# Designing a helical minibinder against FliS

The target was the flagellar protein FliS from Gemmatimonas: MFTNAVIDADRQAPDPLSLLVRAYDRAIRACETFDHRGAIASISVLRDALDLDSPASRSFDSLYKWCLERVDAHDFMGAAQCLRTLRDAWRRASQPSPLVSPSTWDDLPIC

The starting design was a 72-residue minibinder: MSEEERRRRRRREFRRWVKEALRDNASALIDVLEEIIRSAKDGADDEASRRFLRSLARLLKALREELDELAD

Computed backbone of the complex, before any changes:
């Protein structure tokens, strides 16, 4: 459930794209931590955001269903990769944001 | 207004935003997804990966159709 906001369209409300990205991030983290129940719940939130009255929405739902199949097959990384793919597509599509700060080099120091 | 009514309203607003965002960002989503499909095709080595790529291609087709409707 997202925050309630007393906002109309002209007030430049908190960015709903960032709410969508956060929903993806939650699902990705559940997959990356092998949290089966959390992955099911968070992917279901993404599915609930769709209105299946258009082919694009039905296609997104098909991808989310694929992610649920990956989770049930214990391929959490496959599900996470799909979800990262979609999240990154949304980010790039709406803004060429230069947010490049991966935490992988924080993993490099052994000691 | 009840808590349940507030939750239903927020859900409806978010669904509407997602629908509008799909419409507004379809061209850019297509460009990004095409690049992803091109780079992933060489690495698809099992049925699940191939199913994923086919589903992504269907999404691309659906996005193009949605763009075509907006041009009307």
């Amino acid at each position: 459930m997202f925050t309630n906001a007393v906002i109309d369209a002209d007030r430049q409300a908190p960015d709903p794209l960032s709410l969508l990205v956060r929903a993806y991030d939650r699902a990705i983290r559940a997959c990356e931590t092998f949290d089966h129940r959390g992955a099911i719940a968070s992917i279901s939130v993404l599915r609930d955001a769709l209105d299946l009255d258009s082919p694009a929405s039905r296609s997104f739902d098909s991808l989310y269903k694929w992610c649920l199949e990956r989770v049930d097959a214990h391929d959490f990384m496959g599900a996470a990769q799909c979800l990262r793919t979609l999240r990154d597509a949304w980010r790039r599509a709406s803004q060429p944001s230069p947010l490049v700060s991966p935490s992988t080099w924080d993993d490099l120091p052994i000691c | 207004m009840s808590e349940e009514e507030r939750r239903r309203r927020r859900r409806r607003e978010f669904r509407r935003w997602v629908k509008e965002a799909l419409r507004d960002n379809a061209s850019a989503l297509i460009d990004v997804l095409e690049e992803i499909i091109r780079s992933a095709k060489d690495g698809a080595d099992d049925e699940a990966s191939r199913r994923f790529l086919r589903s992504l291609a269907r999404l691309l087709k659906a996005l193009r159709e949605e763009l075509d409707e907006l041009a009307d």

The site was mostly helical. Binder helix 1 ran past target P16 to L20, D48 to D51 and T85 to A93, while helix 2 lay against target L63 and W66. All structures and changes in binding described here were computed, and none was measured. Each trial altered the best design so far, called the reference, and its replacements were kept only if predicted binding improved.

## Along helix 1

In trial 1, introducing R6I and R15Y into the binder decreased its predicted affinity. Binder R6 had no lasting contact with the target, but R15 had hydrogen-bonded to the backbone of target D48 and rested on A49. A rigid tyrosine may suit that spot less well than a flexible arginine. The variant could not be placed reliably, however, and neither replacement was tested alone.

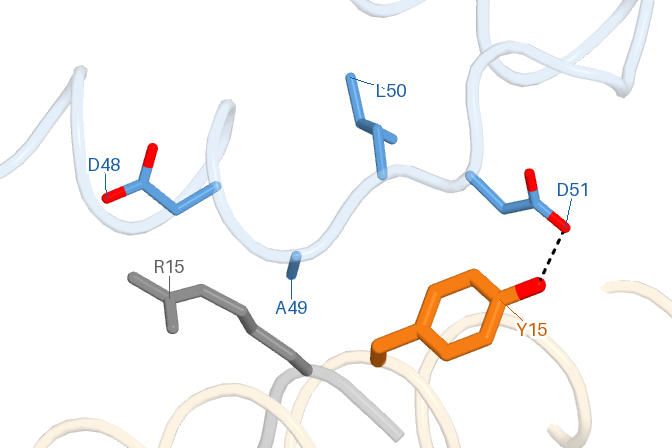
R15Y beside target D48 to D51, with the old side chain gray, the new one orange and target residues blue. Here and below, any dashes link polar atoms that lie close in one sampled model; the discussion ignores those that don't recur across predictions.

In trial 2, the N25L and I36T mutant was expected to bind far less avidly than the reference. Binder N25 had only grazed target A93, whereas I36 had packed against T85. Threonine is smaller and more polar than isoleucine and may have weakened that packing, but with two changes and no dependable pose, the cause stayed open.

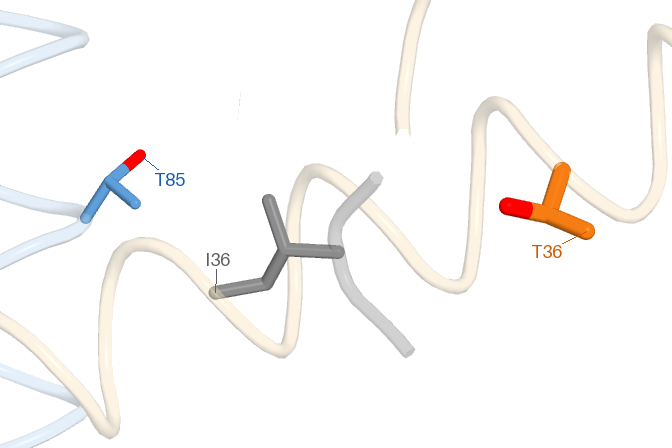
I36T near target T85, with the variant laid onto the earlier design's pose.

In trial 3, the predicted effect of W17F and V18Q on binding was a reduction. Binder W17 had covered target P16 and L17, and V18 had sat lightly against A49, L50 and W90. The pair shrank one ring and put an amide in nonpolar surroundings. Either might have been costly, and the model settled on no clear arrangement that could distinguish them.

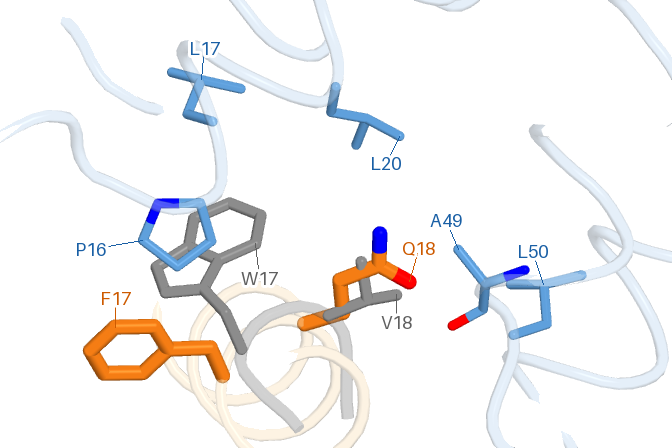
W17F and V18Q with target P16, L17, L20, A49 and L50.

## Helix 2 and the flanks of the site

Trial 4 made S55L, and the binder came out much tighter in the prediction. The serine in helix 2 had made no consistent target contact, while the leucine packed against target S62, L63 and W66. It probably buried nonpolar surface that serine was too short to reach, and leucine also favors helices. Nearby, binder F52 gained contact with target T85, although binder L33 drew back from A89. S55L was carried forward in the new reference.

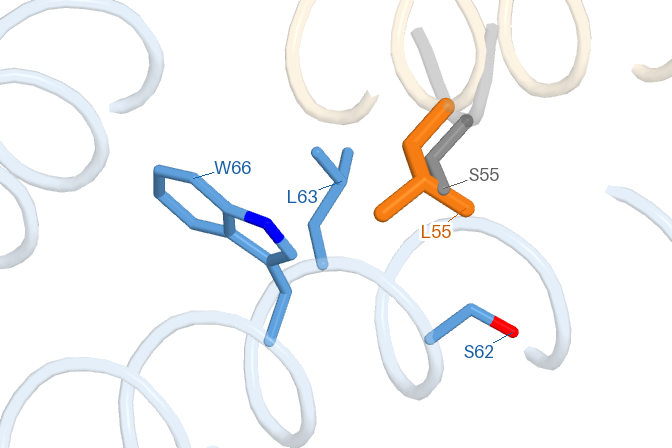
S55L with target S62, L63 and W66.

In trial 5, introducing R15H and R58H lowered the predicted affinity. Binder H15 hydrogen-bonded to the backbone of target L50 and D51 in place of D48, and binder K19 lost a salt bridge to target D53. Binder position 58 just brushed target S59 with either residue. Histidine is mostly uncharged, so losing a positive charge beside the target's aspartates may have outweighed the new bonds, though R58H could also have contributed.

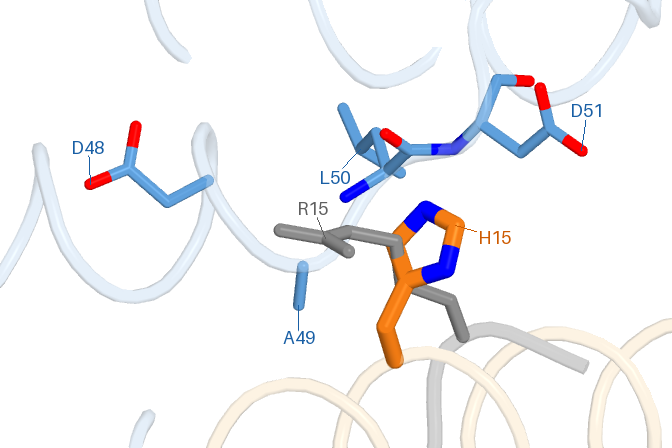
R15H with target D48, A49, L50 and D51.

In trial 6, the L33I and R58E mutant was expected to bind about as well as the reference, and it was not kept. Binder position 33 still grazed target A89, and position 58 still grazed target S59. That even a charge reversal was tolerated suggested that position 58 lay at the margin of the interface.

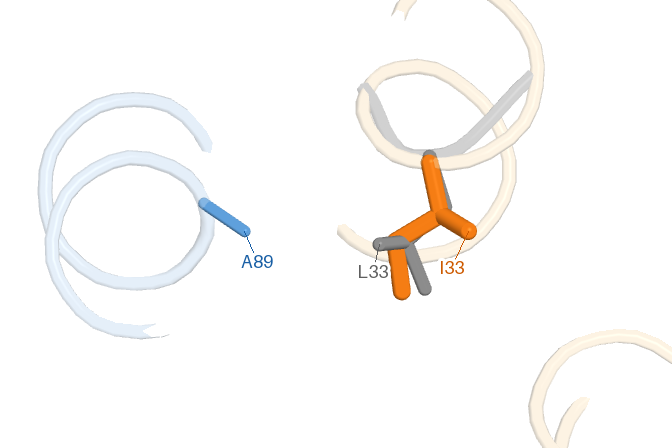
L33I next to target A89.

In trial 7, the computed effect of R51W and L56N was a large reduction in binding. Binder W51 kept the arginine's contact with target W66 but could not form its salt bridge to E69. Binder N56 scarcely reached target L63, on which the leucine had packed, and binder F52 lost that partner too. An ion pair and nonpolar packing disappeared together, so their costs could not be separated.

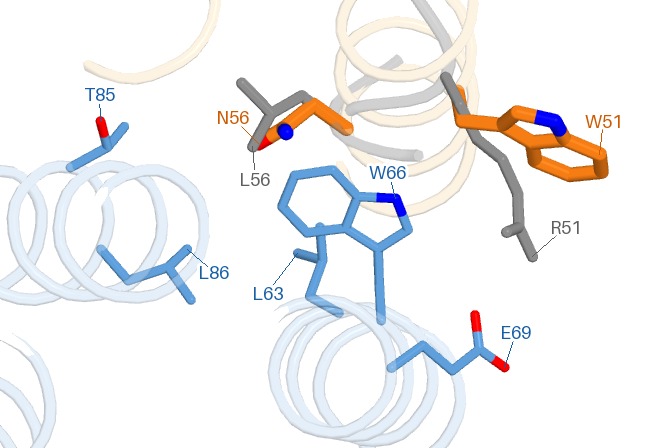
R51W and L56N with target L63, W66, E69, T85 and L86.

## The face of helix 1, from target A49 to W90

Trial 8 made V18A, giving a binder predicted to be looser than the reference. The valine had only skimmed target A49 and L50, and alanine made no stable contact at all. Binder R15 also lost target L50, A21 lost target W90, and K19 lost its salt bridge to target D53. Valine probably filled space that helped seat its neighbors, showing how a lightly touching residue can still matter.

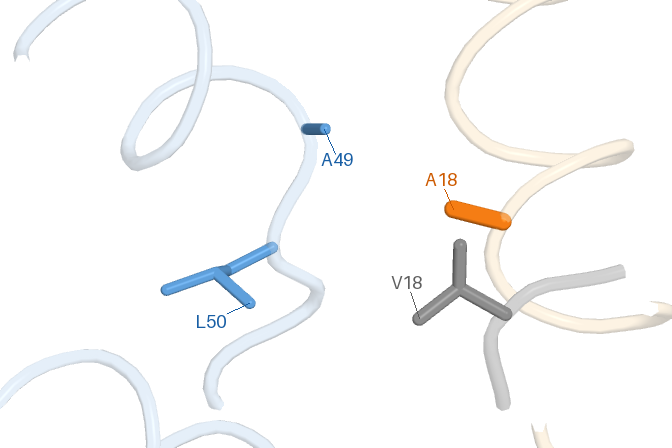
V18A near target A49 and L50.

In trial 9, introducing L33I alone left the predicted affinity essentially unchanged, and the reference stood. Both isomers made only glancing contact with target A89. As in trial 6, binder L59 lost its contact with target A56 at no evident cost. Position 33 appeared to accept either branching pattern.

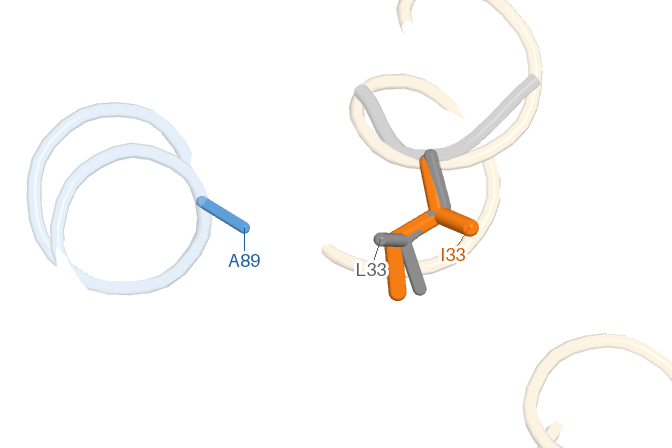
L33I with target A89.

In trial 10, the R15W and V32G mutant was expected to bind far less avidly. Binder R15 had lain along target D48 to L50, and V32 had packed on target A89 and R92. Tryptophan brought a bulky, neutral ring, while glycine removed a side chain and tends to destabilize helices. Both were plausible liabilities, but no trustworthy pose emerged to show what happened.

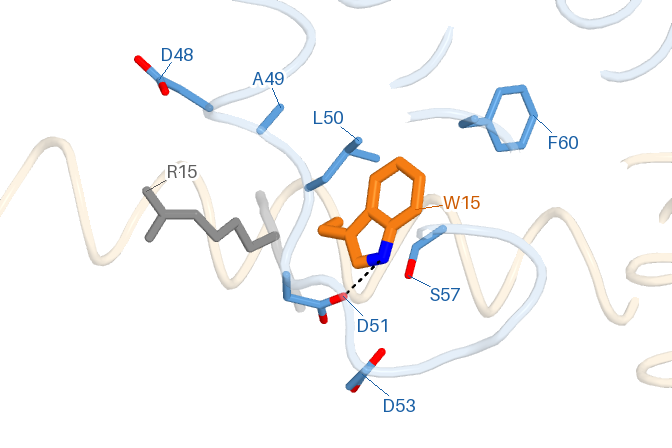
R15W with target D48 to D51, D53, S57 and F60.

In trial 11, the predicted effect of L29Y was a large reduction in binding. Binder L29 had nestled against target A89, W90 and A93. Tyrosine kept those partners, reached target F60, and hydrogen-bonded to W90 and the backbone of L86. Yet binder A21 lost target W90, and R15 and K19 lost contacts farther along the helix. The larger ring may have disturbed the seating of helix 1, or buried its hydroxyl at a cost the new bonds did not repay.

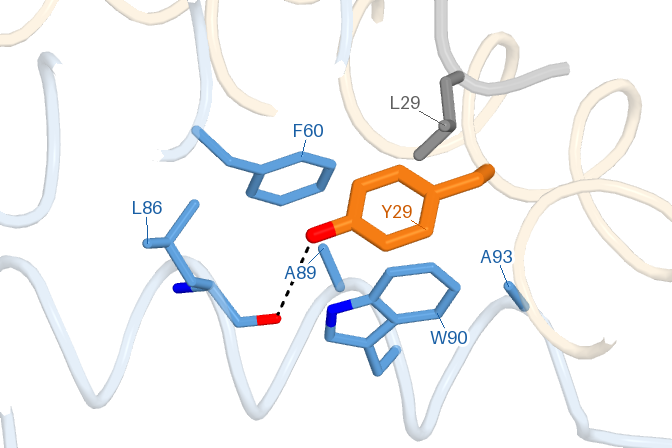
L29Y with target F60, L86, A89, W90 and A93.

Trial 12 combined V18Y and A48D, and the modelled binder was looser than the reference. Binder Y18 packed on target L20, L50 and F60, and binder D48, in helix 2, formed a salt bridge with target R70 where alanine had hardly touched. Against these gains, binder R15, K19 and A21 lost the same contacts as with V18A. Position 18 may need something close to valine in size, although A48D could have shared in the decline.

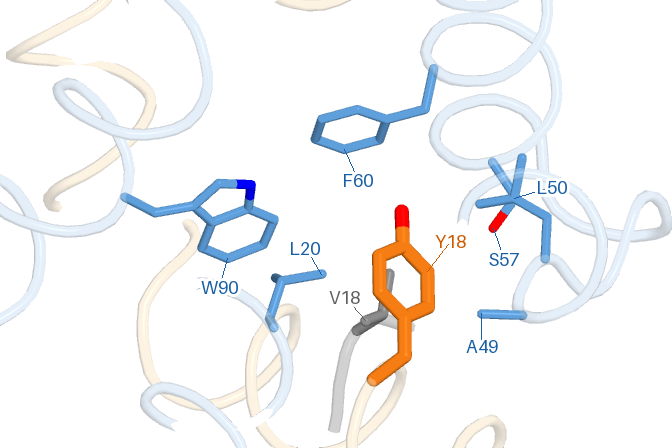
V18Y with target L20, A49, L50, S57, F60 and W90.

In trial 13, introducing R15K made no appreciable difference to predicted affinity, so arginine stayed. Binder K15 packed on target A49 and D51, giving up the contact with L50 and the hydrogen bond to the D48 backbone. That bond was therefore apparently dispensable. A flexible, positive side chain seemed more important, which fitted the poorer results of variants carrying tyrosine, histidine or tryptophan here, though each of those had a second replacement.

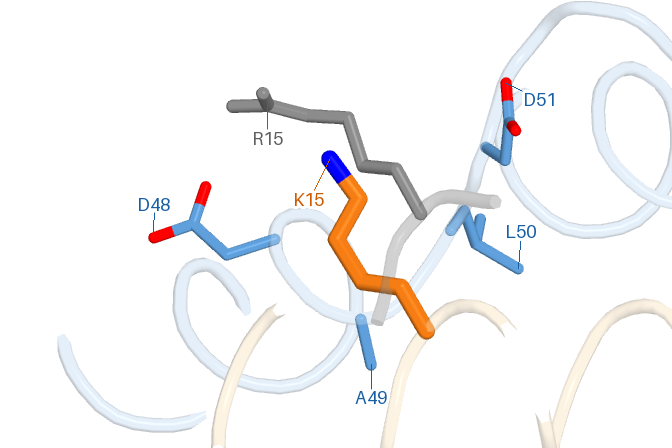
R15K with target D48, A49, L50 and D51.

In trial 14, the L33Q mutant was expected to bind far less avidly than the reference. The model could not dock it with confidence, and the leucine's faint contact with target A89 did not explain so large a loss. Since isoleucine had been tolerated, position 33 probably needed to be nonpolar, perhaps to support the binder's own fold.

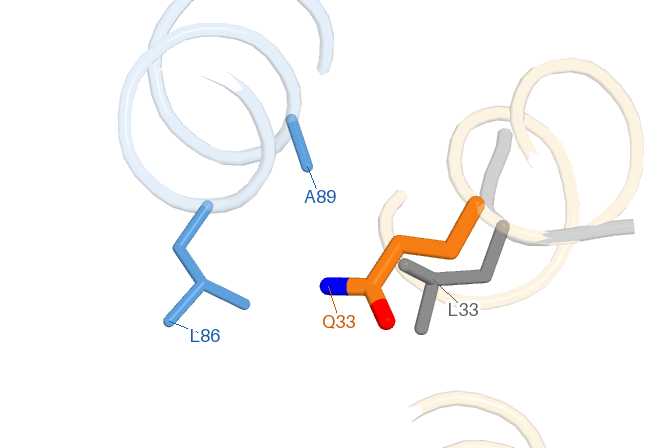
L33Q near target L86 and A89.

In trial 15, the computed effect of F14N and L29V was a large drop in binding. Binder F14 had spanned target L19, L20 and A49, of which asparagine retained only A49. Binder V29 kept target A89 and W90 but fell short of A93. Nonpolar packing thus thinned at two separate points on helix 1, and either or both could have caused the loss.

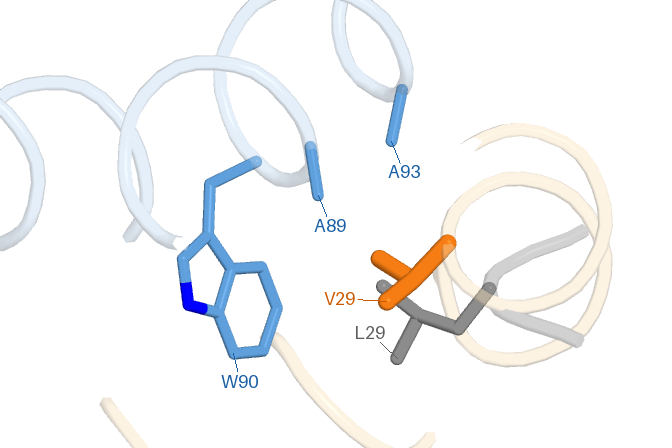
L29V with target A89, W90 and A93.

## Helix 2, from target P55 to W66

Trial 16 made A62L, and the binder was predicted to be much looser. Binder A62 had fitted against target P55 and A56, whereas leucine touched only P55. On helix 1, binder A21 and L22 lost target W90 and F60, respectively. The helix probably approached the target too closely here to make room for a leucine without disturbing distant contacts.

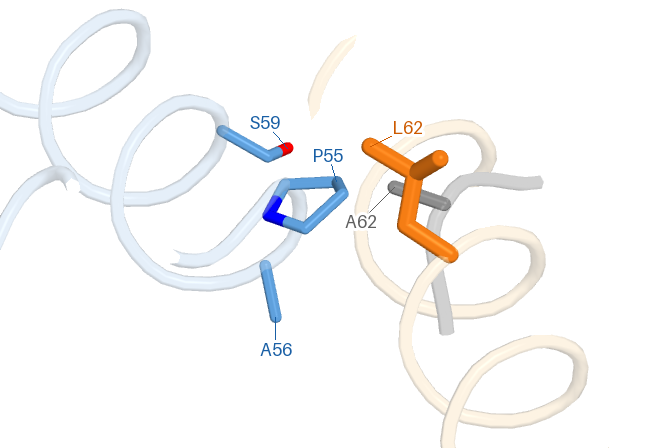
A62L with target P55, A56 and S59.

In trial 17, introducing L55A and L56E sharply decreased the predicted affinity. Binder L55 had packed on target S62, L63 and W66, and L56 on target L63. Both new residues merely grazed target L63, and binder R51 and F52 lost target W66 and T85, respectively. Shortening L55 removed the packing gained in trial 4, while glutamate placed a charge near nonpolar surface, so both replacements probably hurt.

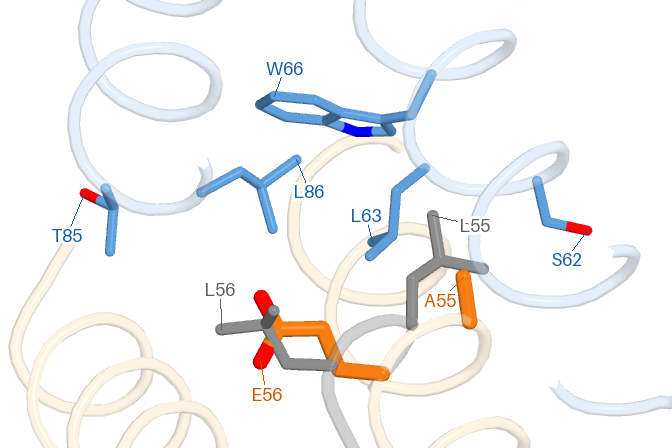
L55A and L56E with target S62, L63, W66, T85 and L86.

In trial 18, the L59R and A62R mutant was expected to bind far less avidly. Binder L59 had packed among target A56, S59, F60 and L63, but the arginine only skirted target R58, S59 and S62. Binder R62 found no stable partner, and the whole binder shifted. Two long, charged side chains seemed unable to fit where a leucine and an alanine had sat.

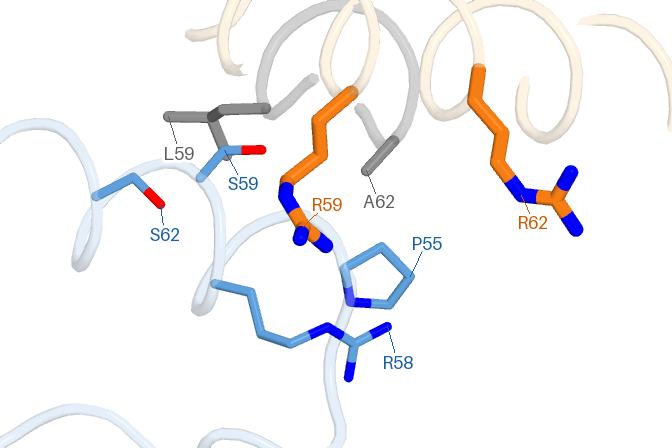
L59R and A62R with target P55, R58, S59 and S62, the old binder laid onto the new pose.

## Helix 1 beside target L17

In trial 19, the predicted effect of W17M and N25Y on binding was an improvement. Binder W17 had contacted target P16, L17 and L20, and the flexible methionine traded P16 for L19. Binder N25 had scarcely touched target A93 and S94, while tyrosine packed on both and on target L17. Binder F14 also gained target V45, although the salt bridge from binder K19 to target D53 was lost. Fuller packing around target L17 probably helped, but neither replacement could be credited alone. Both were carried forward.

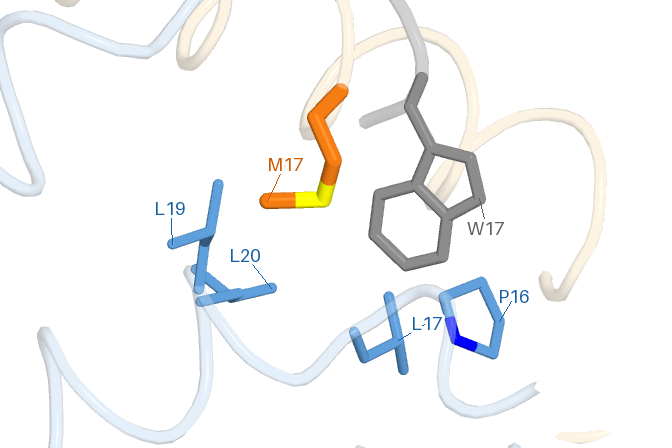
W17M with target P16, L17, L19 and L20.

## What the target asked of a binder

The best design overall carried W17M, N25Y and S55L, had a confidently modelled interface, and was predicted to bind far better than the start: MSEEERRRRRRREFRRMVKEALRDYASALIDVLEEIIRSAKDGADDEASRRFLRLLARLLKALREELDELAD

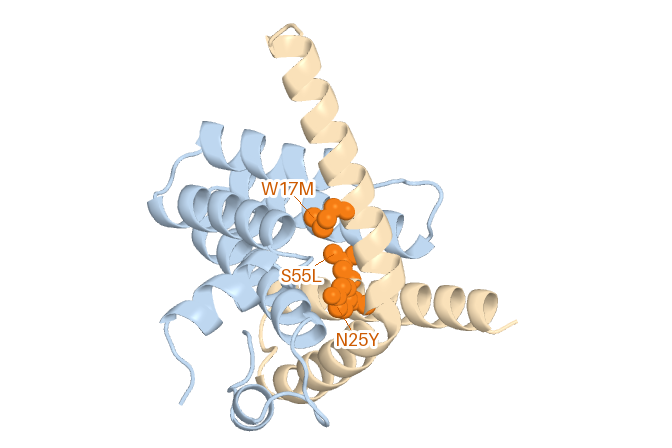
The whole final complex, with the target pale blue, the binder pale orange and the side chains that differ from the start as orange spheres.

On helix 1, the predictions favored a mostly nonpolar face. Binder F14 and M17 covered target L19 and L20, Y25 linked target L17 to A93, and A21, L22, L29, V32 and I36 lined the surface formed by target F60 and T85 to A93. Valine suited position 18, leucine position 29, and leucine or isoleucine position 33. Near target D48 and D51, position 15 did best with arginine or lysine.

On helix 2, the predictions favored leucines at 55, 56 and 59, gathered with F52 around target L63. The leucine at 55, which also reached target W66, was the clearest single gain. Position 62 did best as a small alanine against target P55 and A56, while position 58 tolerated either charge.

The predictions argued against polar or charged side chains in these nonpolar patches, against shrinking position 18, and against extra bulk at 29 or 62. They favored filling available space without unseating the helices, since new contacts and hydrogen bonds did not by themselves improve predicted binding.